The starting design was an antibody Fv set against a bacterial DUF2789 domain-containing protein, with its three heavy-chain CDR loops and CDR-L3 spread over the target's helices and loops. All structures and outcomes here were predicted by a model, and none was measured.

Target sequence: MEPLVHDLPALFAQLGMANDELSLHRFVHDHHLDNETLLPEANFWSAAQASFLRDALWHDSDWCEAIDLLDVMLRQPR

Starting design: VH: QVQLVQSGAEVKKPGASVKVSCKASGYTFNHQYINWVRQAPGQGLEWMGEIPTNDGKTYYDEKFQGRVTMTRDTSISTAYMELSRLRSDDTAVYYCARLVVTRNEHSAYWGQGTTVTVSS VL: DIQMTQSPSFLSASVGDRVTITCRASQSIRSSLAWYQQKPEKAPKRLIYHASNLQSGVPSRFSGSGSGTEFTLTISSLQPEDFATYYCQQTRGTLKTFGQGTKLEIK

This is the structural model for those sequences.
């Protein structure tokens, strides 16, 4: 059964990552995405994580809003 | 300074294959995708597919599935599109393009185009 | 698959005219639409991304609007260099398809 919710904590769980508030904050703090790197192509993803992100965007899945939010958060000026 | 430079024009017979190259410069090749778009004479733009150049996992338009192969060589920052079993209606200009559509990256760059003519 | 339909396919107008071109998607693409201009024997040039955002260096007489399934490109006062073919492209995930084009010619 697919998750009923497709928010950022659910996305982290889907990616096999800790999804509590502190873990989300730390991930965004520790990782930066420059303007020319597409999110699925960042070097901090595993091959499986990158594939999931690409496929989710490619198929216009319910994950797209959460992925877009993560994209914005990771590109914030430091 | 982003540049996409394509291989030269090709003349092919029906049933043959063509392989067009697209050499990229001015950016980190592995961090982006390359799109292939063609345009038959007097016709509109036709999206063919997209290759994420990091791992080469391609996405093709259904109409080309089975005839098109998109690859890349990351060591020379070059993408390739090969179209097999050519027909006369495959006569077109073939473009490679970097068409970024994220919230923070919105630049578009096109190769100069490669004319492929399929005639008996 | 998301089908993209442009109207009109052909448009004749005079310098100074206000011109609108419409693009319809067969299902919602939210704001994931781009507009391109193409002159004969040239590669396309993107004018608008994300439905309404003007590319750097594109004159302000070009504007885009719409969301969901219906989108409009407007040229507020047509200039001689604007006679070209215009394409929309949906940019939502799985489908990067182009509309069939609108050829804009001098009246």

Residues are numbered sequentially along each chain, not by an antibody scheme. CDR-H1 lay along target Glu36 to Glu41, CDR-H2 met target Arg54, Asp55 and Trp58, CDR-H3 spanned target Glu36, Leu38, Asp68 and Val72, and CDR-L3 covered target Trp58 to Asp60. Each design was built on the current lead, and its edits were kept only if it took over that role.

Heavy-chain Asn104→Asp and Glu105→Arg made predicted binding much weaker. In CDR-H3, Asn104 had grazed target Asn35 and Arg75, while Glu105 had sat near the like-charged target Glu36. Reversing that charge looked reasonable chemically, but the model could not place this design reliably, and neither edit could be singled out.

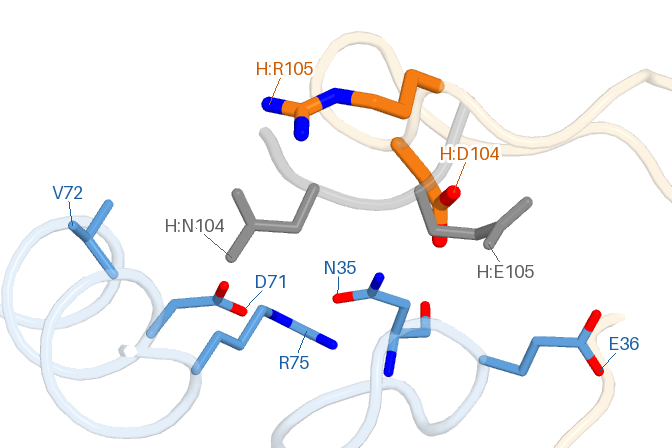
Heavy-chain Asn104→Asp and Glu105→Arg are overlaid on the earlier pose, with old side chains gray, new ones orange, and target residues including Asn35, Glu36 and Arg75 blue. The close-ups each come from a single predicted structure, whose polar contacts are dashed; the text goes by what most predictions agree on, which may be fewer bonds.

With heavy-chain Asp55→Asn, the Fv was far less likely to bind, by the model. This CDR-H2 aspartate had formed a salt bridge with target Arg54. Asparagine has a similar shape but no charge, and no dependable pose remained, suggesting that the charge mattered.

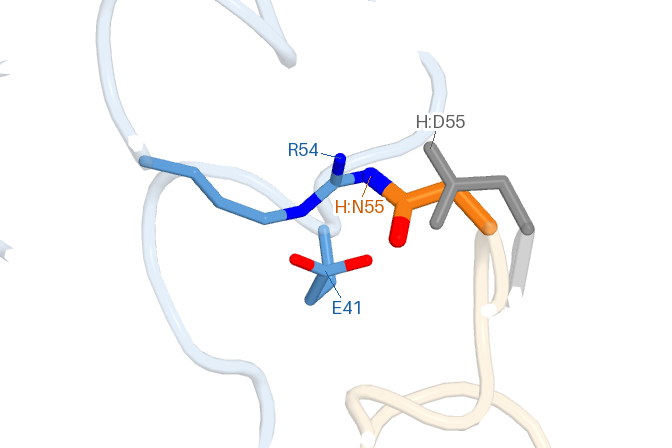
Heavy-chain Asp55→Asn is overlaid on the earlier pose near target Glu41 and Arg54.

Heavy-chain Glu105→His improved the modelled interface and gave the new lead. In place of an acid facing target Glu36, histidine rested against target Glu36 and Leu38 and hydrogen-bonded to the backbone of target Asn35. Both relief of repulsion and added contact probably helped.

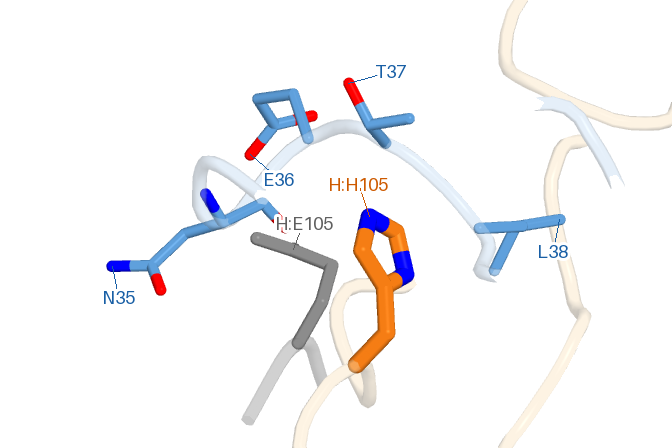
Heavy-chain Glu105→His is shown with target Asn35 to Leu38.

Heavy-chain His31→Lys and Glu50→Asn were expected to reduce affinity. His31 had hydrogen-bonded to target Thr37 and, backbone to backbone, to target Leu38; lysine only brushed Leu38. Either residue at position 50 touched target Trp58. The pose shifted, gaining contacts with target Glu41 and Asp62 but breaking the salt bridge between heavy-chain Arg98 and target Glu36.

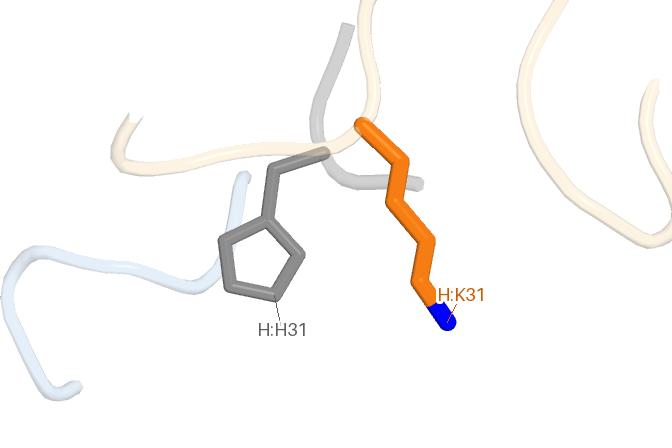
Heavy-chain His31→Lys is shown with the old binder overlaid on the new pose.

After heavy-chain Tyr33→Leu and light-chain Arg92→Ser, the modelled interface deteriorated sharply. Tyr33 had lain against target Leu38 and Trp58 and hydrogen-bonded to target Glu41, while Arg92 had paired with target Asp60. Leucine lacks the hydroxyl and serine the charge, so either could explain why no reliable pose emerged.

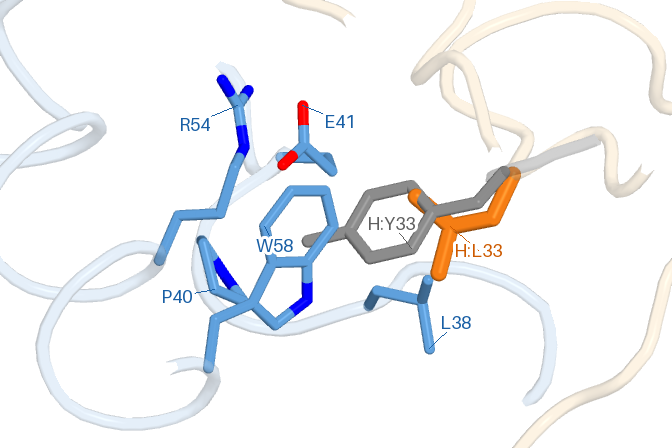
Heavy-chain Tyr33→Leu is overlaid on the earlier pose near target Leu38, Glu41 and Trp58.

Heavy-chain His31→Tyr and Gln32→Tyr were predicted to diminish binding greatly. The original CDR-H1 pair had hydrogen-bonded along target Glu36 to Leu38. Two larger rings may have fitted that loop poorly, although the placement was too uncertain to tell.

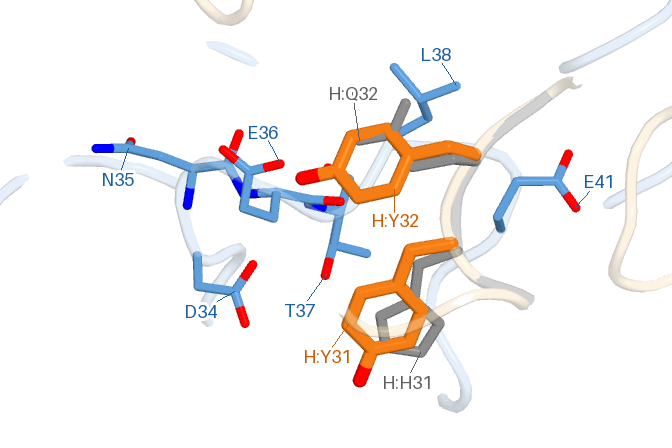
Heavy-chain His31→Tyr and Gln32→Tyr are overlaid on the earlier pose beside target Glu36, Thr37 and Leu38.

Combining heavy-chain Pro52→Tyr with light-chain Arg92→His left predicted binding far weaker. The compact proline had nestled against target Arg54 and Trp58, where tyrosine may have been too bulky. Histidine, short and mostly neutral, was unlikely to preserve the salt bridge to target Asp60. No trustworthy pose was available to check either idea.

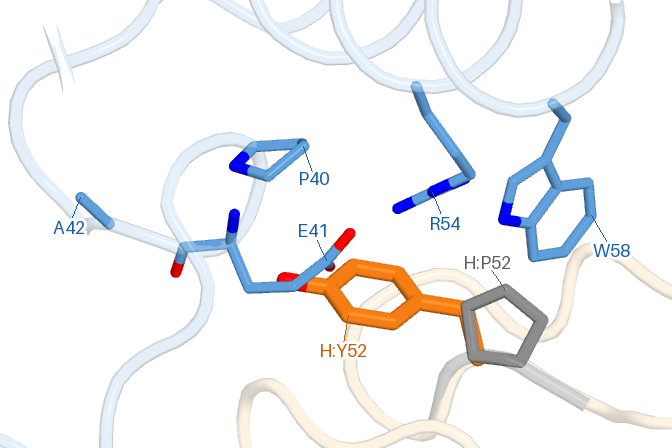
Heavy-chain Pro52→Tyr is overlaid on the earlier pose near target Glu41, Arg54 and Trp58.

The design with heavy-chain Gln32→Tyr and Val100→Asp was much less likely to bind, by the model. Both original residues had touched target Leu38, and Gln32 had also hydrogen-bonded to the backbone of target Glu36. The Fv found no settled position, and the two effects could not be separated.

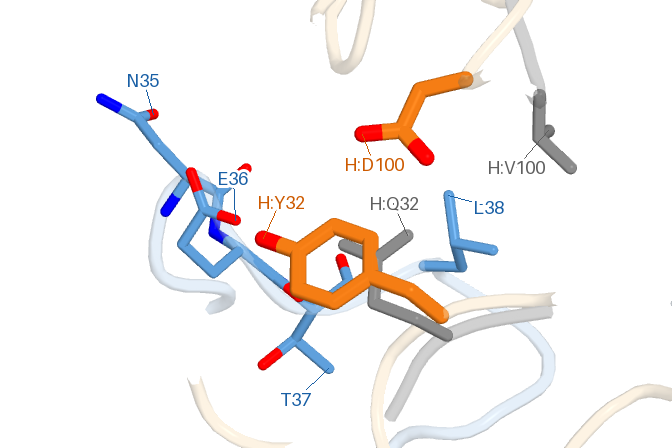
Heavy-chain Gln32→Tyr and Val100→Asp are overlaid on the earlier pose beside target Asn35 to Leu38.

Light-chain Arg92→Gly and Thr94→Val were expected to reduce affinity severely. Glycine removed the side chain that had paired with target Asp60. Thr94 had hydrogen-bonded to target Trp58 through its backbone, which valine could in principle also do. That pointed tentatively to the missing arginine, but the pose was unresolved.

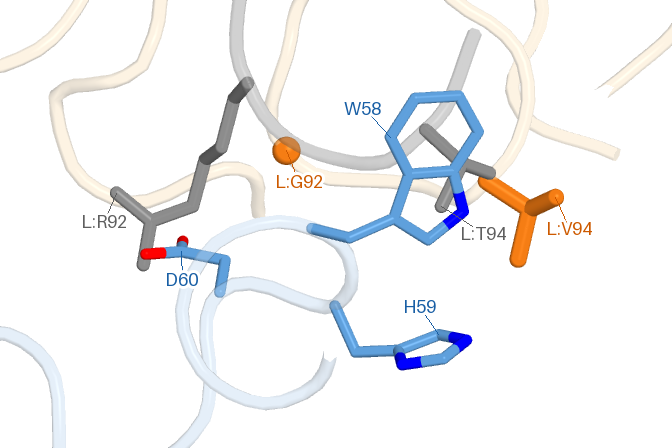
Light-chain Arg92→Gly and Thr94→Val appear with target Trp58, His59 and Asp60.

Heavy-chain Arg103→Pro and His105→Ile were predicted to boost binding, and both entered the current lead. Proline kept the contact with target Val72 and added Asp68. Isoleucine gave up histidine's hydrogen bond but fitted against target Asn35, Glu36, Leu38 and Arg75. Elsewhere, light-chain Arg92 moved its salt bridge from target Asp60 to Asp68, and heavy-chain Asn54 gained a hydrogen bond to target Glu41. Broader packing plausibly contributed, with the credit belonging to the pair.

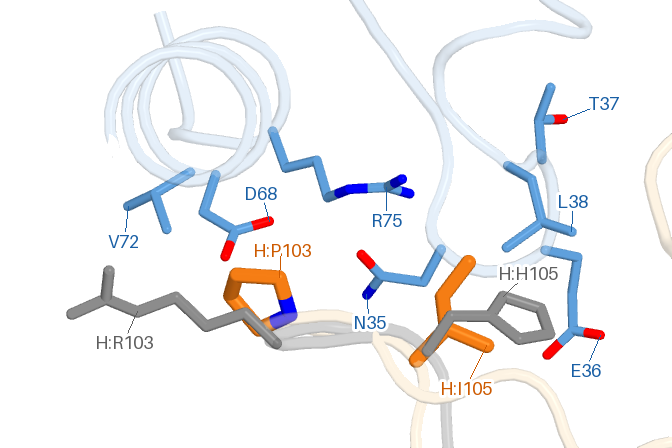
Heavy-chain Arg103→Pro and His105→Ile appear with target Asn35 to Leu38, Asp68, Val72 and Arg75.

With heavy-chain Glu50→Trp and light-chain Gly93→Lys, the modelled interface deteriorated badly. Tryptophan made fuller contact with target Trp58, while lysine, like glycine, only skimmed the surface. However, heavy-chain His31 lost its hydrogen bond to target Thr37, and heavy-chain Asp55 came near the like-charged target Glu41. The added bulk seemed to disturb neighbouring contacts.

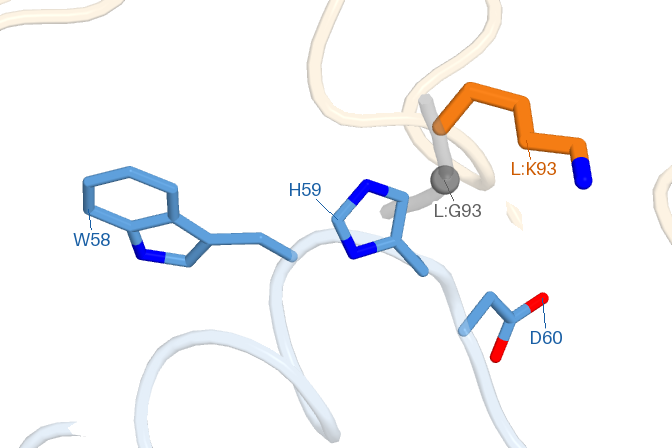
Light-chain Gly93→Lys is shown with target Trp58, His59 and Asp60.

Heavy-chain Tyr59→Phe with light-chain Arg92→Lys gave much weaker predicted binding. Phenylalanine stayed against target Trp58 but could not hydrogen-bond to target Asp55. Lysine paired with target Asp60, giving up arginine's contacts with target Cys64 and Asp68. Each conservative edit thus removed a specific interaction.

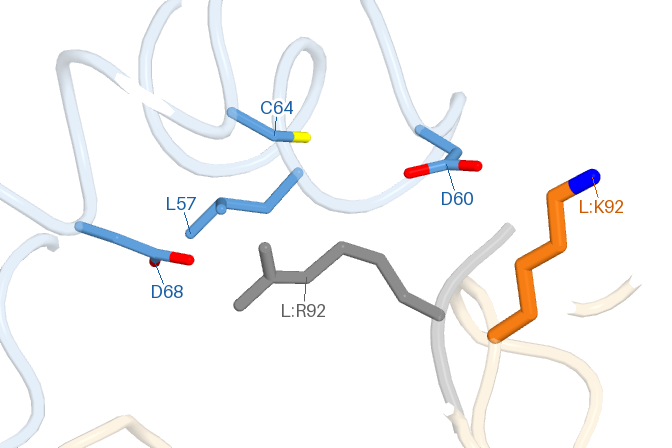
Light-chain Arg92→Lys is shown with target Leu57, Asp60, Cys64 and Asp68.

Heavy-chain His31→Tyr and Pro103→Lys made the Fv far less likely to bind, by the model. They replaced the ring bonded to target Thr37 and the proline resting on target Asp68 and Val72. No credible pose remained, perhaps through crowding in CDR-H1 or a looser CDR-H3.

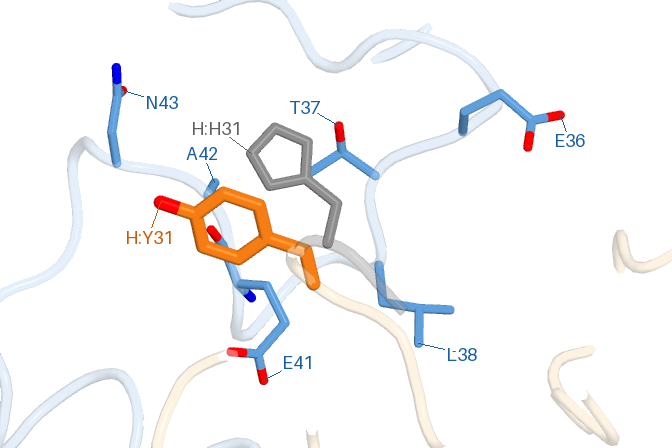
Heavy-chain His31→Tyr is overlaid on the earlier pose near target Thr37, Leu38 and Glu41.

Together, heavy-chain Gln32→Tyr and Pro103→Arg were predicted to diminish binding steeply. The model could not position the complex with confidence. Because earlier leads had accommodated Arg103, suspicion fell more on replacing Gln32, which had held target Glu36 and Leu38, though that edit was not isolated.

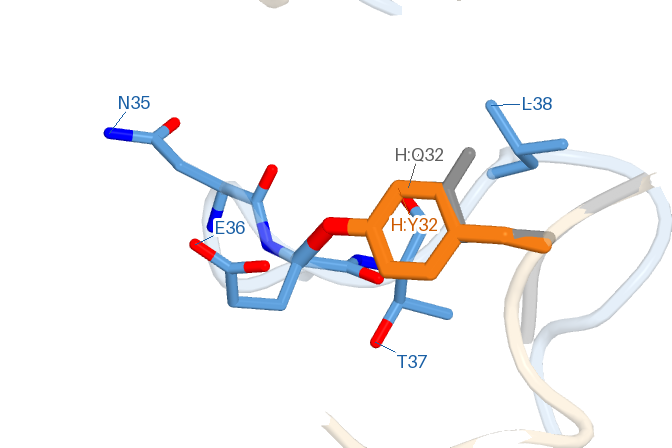
Heavy-chain Gln32→Tyr appears beside target Asn35 to Leu38.

On its own, heavy-chain Tyr59→Phe was expected to reduce affinity. The ring still met target Trp58, so the lost hydrogen bond to target Asp55 was the likely cost. The drop was smaller than when light-chain Arg92→Lys accompanied it, implying that lysine had carried its own penalty.

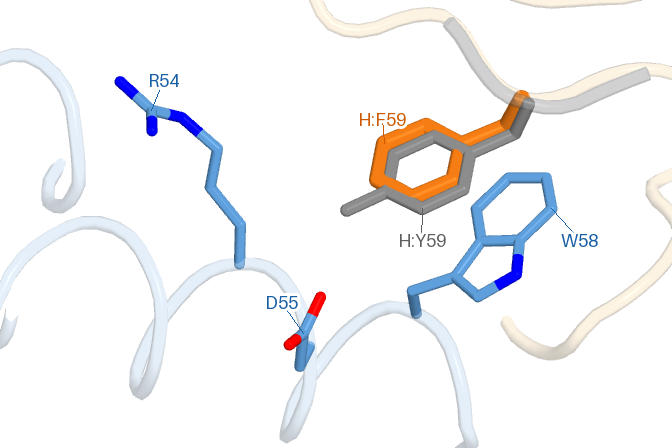
Heavy-chain Tyr59→Phe is shown with target Arg54, Asp55 and Trp58.

Following heavy-chain Asn30→Phe, predicted binding was far weaker. Asparagine had only grazed target Glu41, and phenylalanine made no lasting contact. Yet heavy-chain His31 lost its hydrogen bond to target Thr37, and heavy-chain Pro52 and Asp55 lost packing against target Arg54, suggesting an indirect effect on how the loops sat.

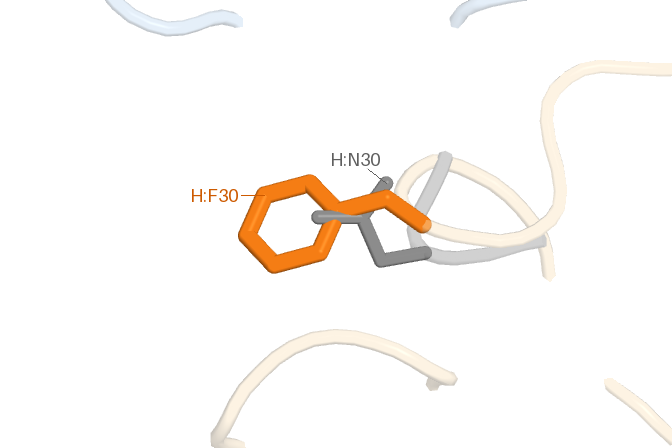
Heavy-chain Asn30→Phe is shown in close-up.

Heavy-chain His31→Tyr and Asn54→Asp caused the modelled interface to deteriorate severely. Besides replacing the partner of target Thr37, this design put an acid where Asn54 had hydrogen-bonded to target Glu41. Repulsion was plausible, but there was no reliable pose to confirm it.

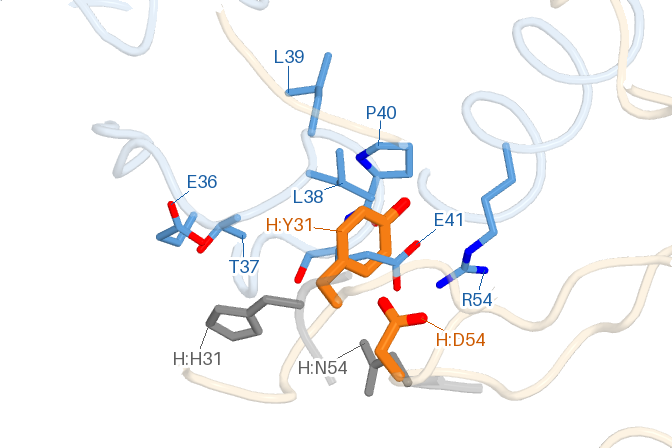
Heavy-chain His31→Tyr and Asn54→Asp are overlaid on the earlier pose near target Thr37, Glu41 and Arg54.

Heavy-chain Val100→Glu and Asn104→Arg were expected to enhance affinity, and this design became the current lead. Glutamate lay against target Leu38 and arginine against target Arg75, as their predecessors had, while heavy-chain Asn54 lost its hydrogen bond to target Glu41. Long charged side chains can pack through their carbon stems, but these contacts did not explain the gain.

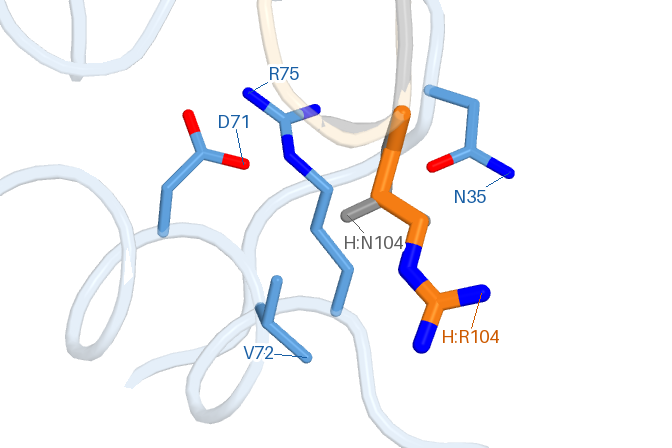
Heavy-chain Asn104→Arg appears with target Asn35, Asp71, Val72 and Arg75.

That design was the best overall, with predicted binding far stronger than at the start. It carried heavy-chain Val100→Glu, Arg103→Pro, Asn104→Arg and Glu105→Ile, all in CDR-H3.

Final design: VH: QVQLVQSGAEVKKPGASVKVSCKASGYTFNHQYINWVRQAPGQGLEWMGEIPTNDGKTYYDEKFQGRVTMTRDTSISTAYMELSRLRSDDTAVYYCARLEVTPRIHSAYWGQGTTVTVSS VL: DIQMTQSPSFLSASVGDRVTITCRASQSIRSSLAWYQQKPEKAPKRLIYHASNLQSGVPSRFSGSGSGTEFTLTISSLQPEDFATYYCQQTRGTLKTFGQGTKLEIK

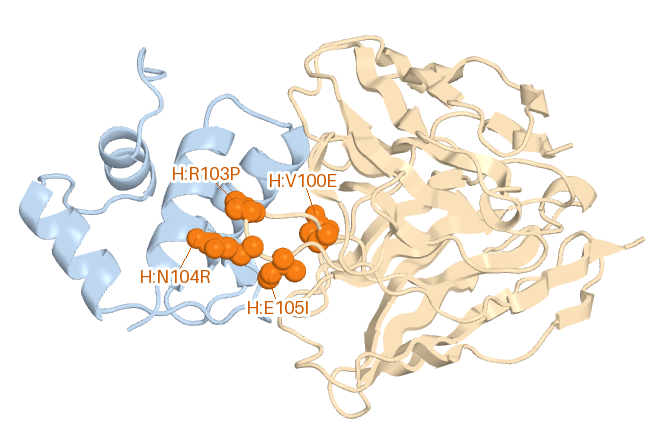
The whole final complex shows the target in pale blue, the binder in pale orange, and side chains changed from the start as orange spheres.

Against this target, the predictions favored precise polar contacts around packing on target Leu38 and Trp58. The clearest needs were an acid at heavy-chain 55 for target Arg54 and a tyrosine hydroxyl at heavy-chain 59 for target Asp55. Paired edits also supported keeping heavy-chain His31, Gln32 and Tyr33 along target Glu36 to Glu41, a compact heavy-chain Pro52, and light-chain Arg92 within reach of target Asp60 and Asp68. Light-chain Gly93 and Thr94 held target Trp58 through backbone hydrogen bonds.

In CDR-H3, the model preferred an uncharged packing residue at heavy-chain 105, best as isoleucine alongside Pro103, together with the Glu100 and Arg104 pair. It disfavored an acid at heavy-chain 105 beside target Glu36, designs with larger aromatic rings at heavy-chain 30 to 32, 50 or 52, and look-alike replacements that gave up a salt bridge or hydrogen bond.